The target is a DNA binding domain protein, with the sequence: MGKRWSNEEIKYLEDNWYHVTNKYIANKLKRTESSVSTKAYKIGLSTKMLYYSVYEVSLMLGVSKAKINRNINNGKLRAYKDRTLHKRFSIKEEDLKEWMISNQDVWDSRKLTVNFFSMKDEWFKAKVEKDKKKSIKKGEAYTVEEDKAIVYMYRHNYSADEIGKHIGRDKKSILNRLEKINYGIGVY
The starting minibinder, 64 residues long, has the sequence: MSERDRRGLLRLFKRHLVRVLRANGITDPERISEIFAELERATADAREKLAMARKYRRFLARYQ

The predicted pose of the binder on its target:
Amino acid sequence: MGKRWSNEEIKYLEDNWYHVTNKYIANKLKRTESSVSTKAYKIGLSTKMLYYSVYEVSLMLGVSKAKINRNINNGKLRAYKDRTLHKRFSIKEEDLKEWMISNQDVWDSRKLTVNFFSMKDEWFKAKVEKDKKKSIKKGEAYTVEEDKAIVYMYRHNYSADEIGKHIGRDKKSILNRLEKINYGIGVY
Amino acid sequence: MSERDRRGLLRLFKRHLVRVLRANGITDPERISEIFAELERATADAREKLAMARKYRRFLARYQ
């Protein structure tokens, strides 16, 4: 303990955190399990499998941290305090899924970056279809027609710059939109 | 999208890839590490984090 963490050790920790035990990492790096856990916390790694931070849920759903916190505080989304001294919320994946199913108006399937659900699930298919129609204009979102044009042009090897010129959006906005479209399973 | 958010998304994609691989019987840590190394060899800089996310998405699609 007390030894500085090299960039190589930090990369190893980040790359292996979710598929091996703390003991395994500690043994490979010749460090204590406590040292591994402390460093993981310090560099922002979440709890292990099946739990998410408020920040992680906000990234996954494209919903603000404030909205997630409100849903925890009003009892709609089950969460519990991390056992660390920082007392941040930890959200179990099954509770997140249940909340997403029961509170579909809080999130938009077109904004999902990571998706737990399949288009084979009839409720999710219906949710995707509903989202295409009702919320396209809120928050100055891209239209369905814009997204179709972006996907079409991208598949035909047009650059983000060329796509932007075609639909009247800047290159950076097109790159960001492509990223979101590529993460969404069944968004369109 | 901020660099922090891109790093956060990459971590989330790595976590989900591990879960999908394990669900499909790929549980050996060395084998999973080899898959990650393979995905990372094509990219070396911050601009390629989007490309890496696409590579992880393609791998996830194989198993979903």

Nothing here has been tested at the bench: the structures are computed, and every effect on binding is a model's prediction.

The E40D substitution, in helix 2 of the binder, leaves predicted affinity essentially unchanged, and the parent sequence stays as it was. Glu40 forms a salt bridge with the target's Lys11 while sitting close to the like charge of the target's Asp15. Asp40 keeps both relationships. The probable reason for the even result is that the negative charge is retained, and one carbon less of side chain does not cost the bridge to Lys11. A few contacts elsewhere are exchanged, with no clear net effect.

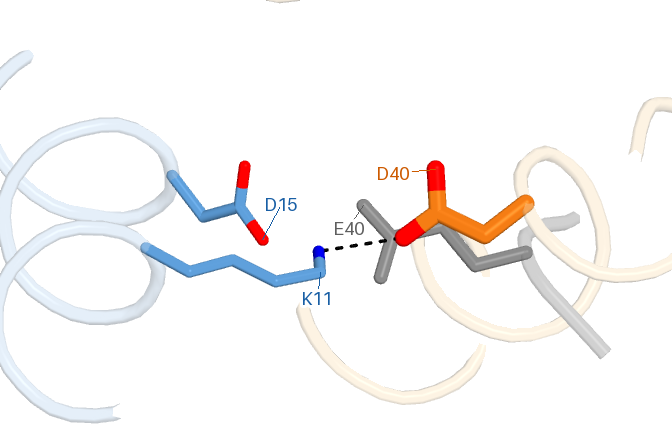
Close-up of E40D, with the old side chain in gray, the new one in orange and the target's Lys11 and Asp15 in blue. Dashes in these pictures mark polar contacts in a single prediction; a bond that most other predictions lack is treated as absent in the text.

P29S replaces the proline in the early part of helix 2, and the mutant ranks worse than the parent sequence, which is retained. Pro29 rests against the target's Val20, a small apolar contact. For Ser29 the model finds no placement it can trust, so the new contacts cannot be read. The loss is consistent with a polar side chain being a poorer partner for valine than the apolar ring of proline.

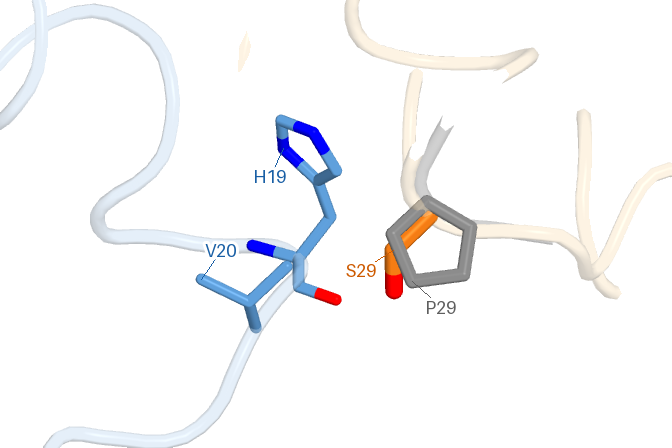
Close-up of P29S, laid onto the earlier design's pose, with the target's His19 and Val20.

With S33D, also in helix 2, the mutant is less likely to bind, by the model, and Ser33 remains in the parent sequence. Ser33 is a small, neutral residue that hydrogen-bonds to the target's Asn16 and His19. Asp33 has no dependable modelled position. A negative charge may simply be unwelcome here, since the target's own acidic Asp15 lies nearby, but without a reliable pose this remains a guess.

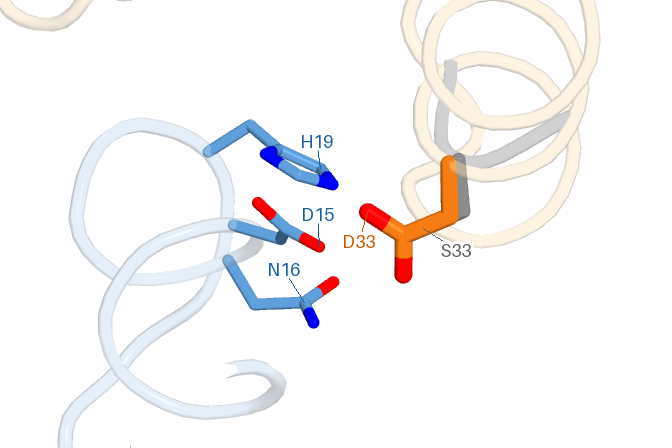
Close-up of S33D, laid onto the earlier design's pose, with the target's Asp15, Asn16 and His19.

F36Y adds a hydroxyl group to an aromatic residue of helix 2, and predicted affinity is much higher; the mutant becomes the new parent sequence. Phe36 lies against the target's His19, and Tyr36 does the same, so the local contact hardly changes. Further away, helix 3 of the binder now reaches the target: Lys49 touches Leu59, Leu50 touches Lys111 and Ala53 touches Thr113. Tyrosine keeps the aromatic ring and adds polarity, which plausibly suits the polar surroundings of His19. Why helix 3 should engage at the same time is not evident from the contacts.

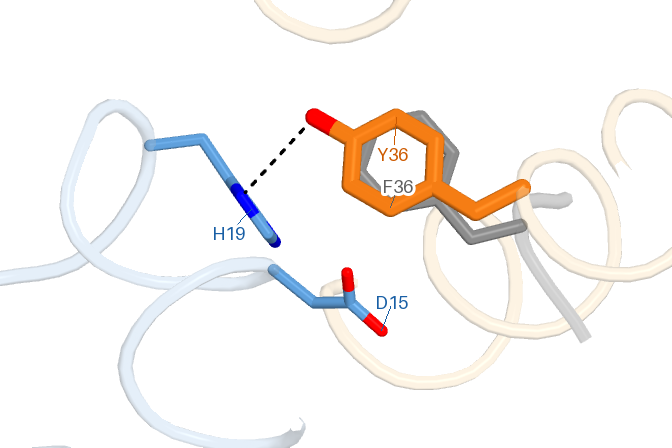
Close-up of F36Y, with the target's Asp15 and His19.

L9E puts a glutamate in place of a leucine in helix 1. This mutant ranks far worse, and the parent sequence keeps Leu9. The leucine rests against the target's Thr113, whereas Glu9 cannot be placed with any confidence. The likely cause is the exchange of an apolar side chain for a charged one at a contact where no positive partner is seen.

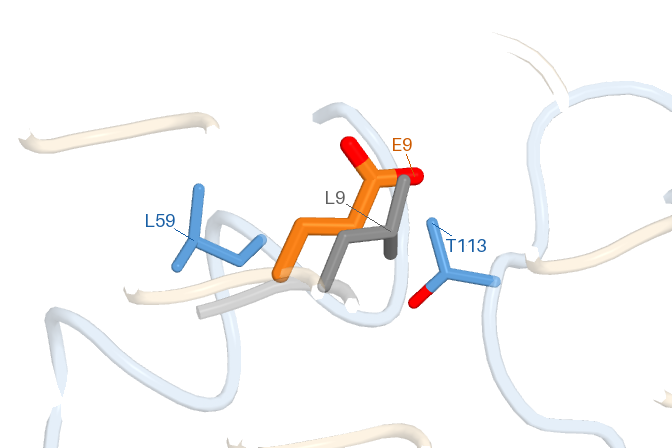
Close-up of L9E, with the target's Leu59 and Thr113.

S33R returns to position 33 in helix 2, and the model sees no real difference in affinity; the parent sequence is unaltered. In the current parent, Ser33 only grazes the target's Asn16, while Arg33 lies more fully against it. The binder's Arg15 gains a hydrogen bond to the target's Tyr18 but loses one to the backbone of Met49, and the contact between the binder's Lys49 and the target's Leu59 disappears. The extra reach of arginine therefore appears to bring no net benefit. Taken with S33D, the result suggests that this position tolerates a positive charge better than a negative one.

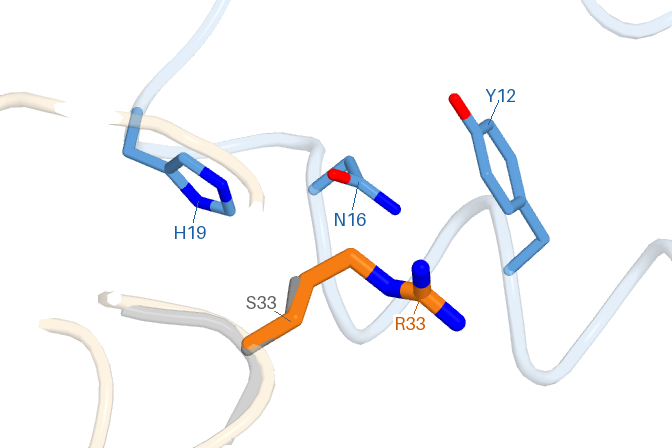
Close-up of S33R, with the target's Tyr12, Asn16 and His19.

R11L removes a positive charge from helix 1, and the mutant is expected to enhance affinity, by a plain margin; Leu11 is carried forward. Arg11 forms a salt bridge with the target's Glu14 and also lies against it. Leu11 keeps only the second of these contacts, but the binder's Arg7 now forms a salt bridge with the same Glu14. The charge of Glu14 is thus still answered, from one helical turn away, which may be why the loss of Arg11 is affordable. The contacts do not show why leucine should be better rather than merely equal.

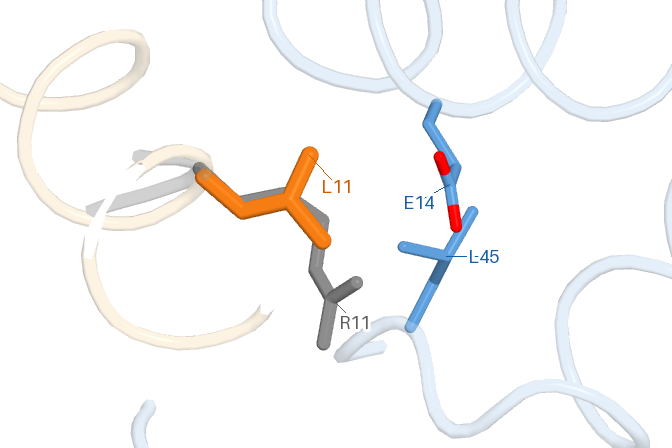
Close-up of R11L, with the target's Glu14 and Leu45.

The H16R mutant, altered in the middle of helix 1, ranks worse than the parent sequence, and His16 is kept. His16 rests against the target's Val114. Arg16 still does so, and adds a contact with Phe116 and a salt bridge with Glu93. Judged by these contacts alone, the substitution should help, so they do not explain the result. The one recorded loss is the distant contact between the binder's Lys49 and the target's Leu59, which is also missing in S33R, where affinity is predicted to hold.

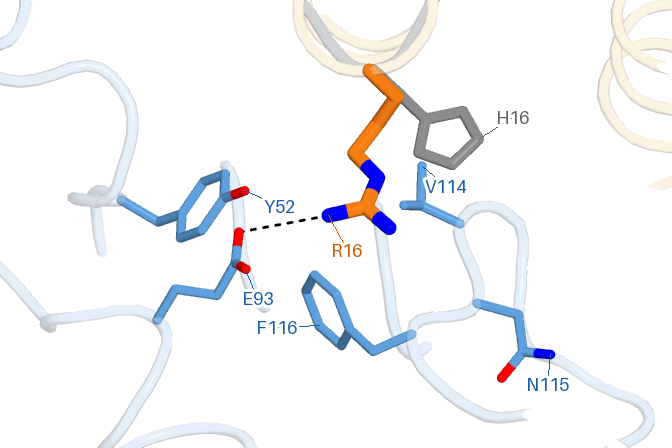
Close-up of H16R, with the target's Tyr52, Glu93, Val114, Asn115 and Phe116.

Y36F takes the hydroxyl group away from position 36, now with Leu11 in the background. Predicted affinity falls sharply, and Tyr36 stays. In the parent sequence, Tyr36 lies against both Asp15 and His19 of the target; Phe36 keeps only His19. The binder's Arg22 also loses its contact with His19. Since the aromatic ring is present in both versions, the tyrosine's polar hydroxyl is the probable source of the difference, in agreement with F36Y.

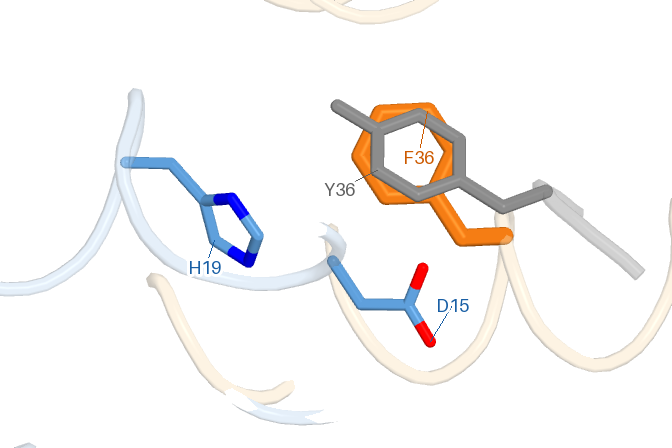
Close-up of Y36F, with the target's Asp15 and His19.

K14F exchanges a lysine of helix 1 for a bulky aromatic residue, and the mutant is much less likely to bind, by the model; the parent sequence stands. Lys14 forms a salt bridge with the target's Asp15, although the like charge of Lys11 is close by. Phe14 lies against His19 instead, and the whole binder shifts in its modelled position, with His16 losing Val114. Losing the positive charge that answers Asp15 is a reasonable explanation, though the shift makes it hard to separate from the effect of added bulk.

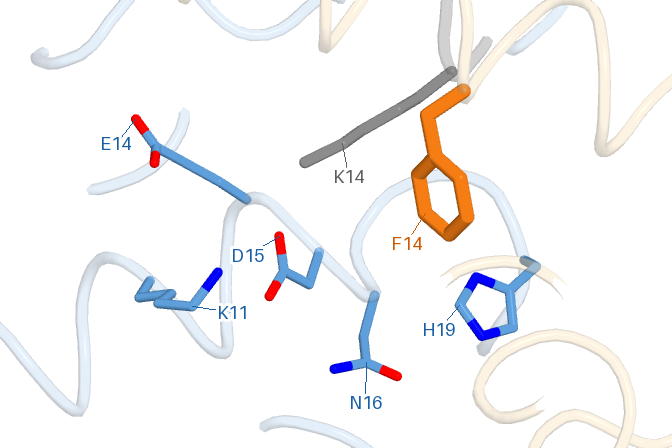
Close-up of K14F, with the target's Lys11, Glu14, Asp15, Asn16 and His19.

R7N, near the start of helix 1, is expected to reduce affinity strongly, so Arg7 is retained. Arg7 forms a salt bridge with the target's Glu14, and its side chain hydrogen-bonds to the backbone of Ile43. Asn7 is polar but uncharged and shorter, and the model gives it no reliable position. With Leu11 in place, Arg7 is the residue that pairs with Glu14, so the missing positive charge probably matters.

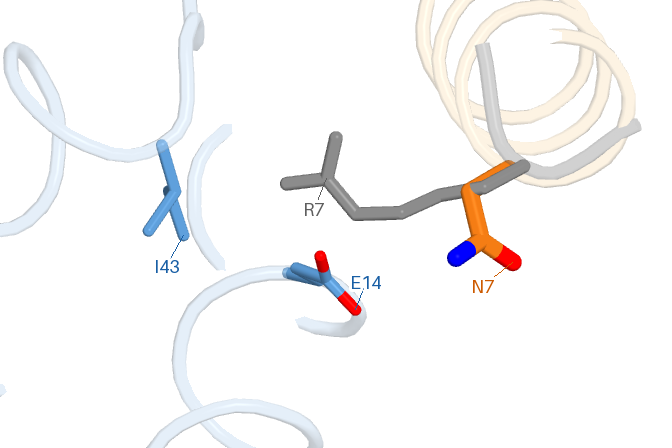
Close-up of R7N, with the target's Glu14 and Ile43.

R7E reverses the charge at the same position, and this mutant too ranks far below the parent sequence, which is unchanged. The salt bridge to Glu14 and the hydrogen bond to the backbone of Ile43 are both at stake again, and Glu7 has no trustworthy placement. A negative side chain facing the negative Glu14 would be expected to repel it. Neutral and negative replacements both fail in the model, which points to the positive charge as the useful feature.

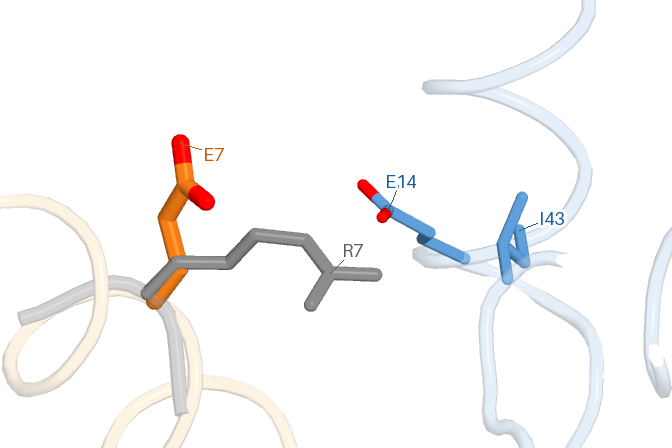
Close-up of R7E, with the target's Glu14 and Ile43.

Y36P sets a proline within helix 2, and predicted affinity is far lower; Tyr36 remains. The contacts with the target's Asp15 and His19 vanish, and Pro36 makes no lasting contact of its own. Leu11 also loses Glu14. Proline has neither an aromatic ring nor a hydroxyl group, and it commonly disturbs a helix when placed inside one, so either effect could contribute.

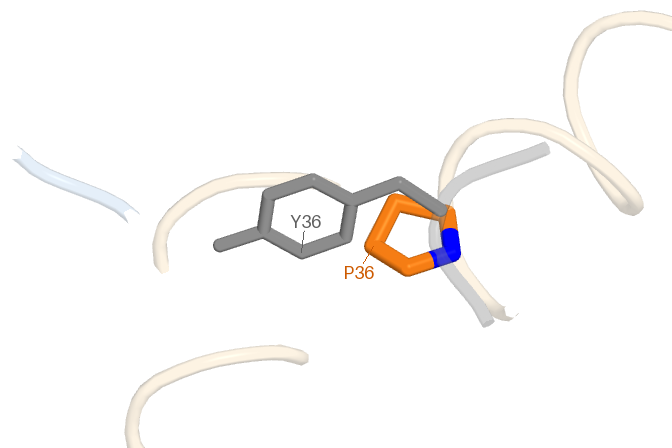
Close-up of Y36P, with the old binder laid onto the new pose; no target residue is close enough to be drawn.

F13E places a negative charge where helix 1 carries a phenylalanine, and the mutant ranks far worse; Phe13 is kept. The phenylalanine lies against the target's Thr113 and Val114. Glu13 is not confidently positioned. As with L9E, the simplest inference is that a charged side chain is a poor substitute for an apolar one on this part of the target.

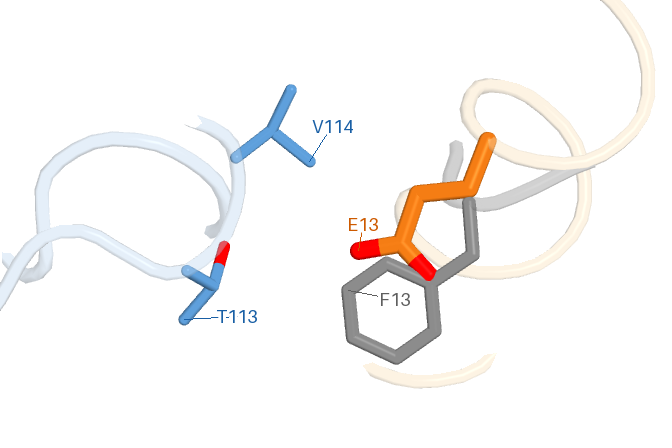
Close-up of F13E, laid onto the earlier design's pose, with the target's Thr113 and Val114.

E30D shortens an acidic residue in helix 2, and the model predicts a large loss of affinity, so the parent sequence keeps Glu30. Glu30 makes only slight contact with the target's Lys28, while Asp30 forms a hydrogen bond to Tyr24. The local change therefore looks favorable and does not account for the result. Contacts are lost elsewhere, from Phe13 to Thr113, Lys49 to Leu59 and Leu50 to Lys111, but whether they cause the drop or merely accompany it is unclear.

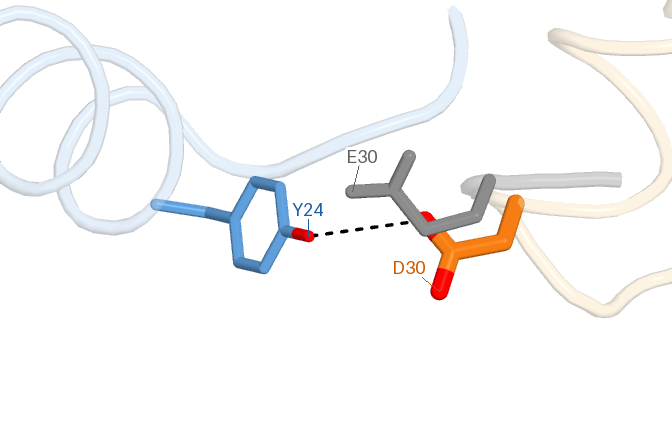
Close-up of E30D, with the old binder laid onto the new pose and the target's Tyr24.

The best design overall is the starting sequence with F36Y/R11L, and it ranks far better than the start, by the model: MSERDRRGLLLLFKRHLVRVLRANGITDPERISEIYAELERATADAREKLAMARKYRRFLARYQ

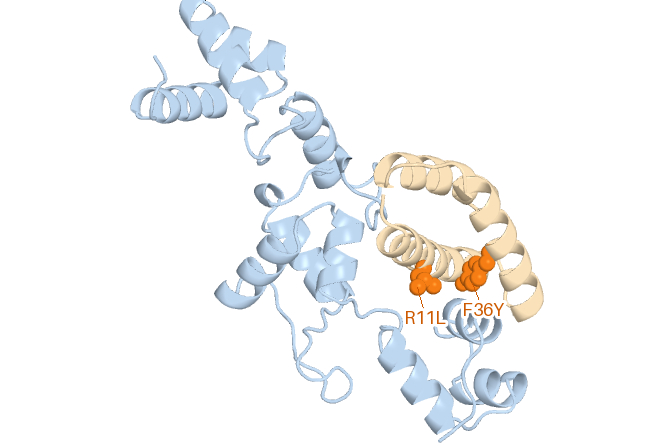
The whole final complex, with the target in pale blue, the binder in pale orange and the side chains that differ from the start as orange spheres.

Taken together, the predictions favor a binder that meets this target with matched charges on one side and apolar side chains on the other. Position 36 calls for tyrosine beside Asp15 and His19: phenylalanine is much weaker and proline fails too. Position 7 needs a positive side chain for Glu14, at least when position 11 is leucine, and Lys14 is best left to answer Asp15. Near Thr113 and Val114, positions 9 and 13 should stay apolar, and glutamate is to be avoided at both. Proline is preferred to serine at position 29, against Val20. Position 40 accepts either acidic residue opposite Lys11, but position 30 favors glutamate over aspartate for reasons the contacts do not reveal. Position 33 can be serine or arginine, but not, on this evidence, aspartate. Finally, H16R is a caution against counting contacts: a new salt bridge does not guarantee a better predicted binder.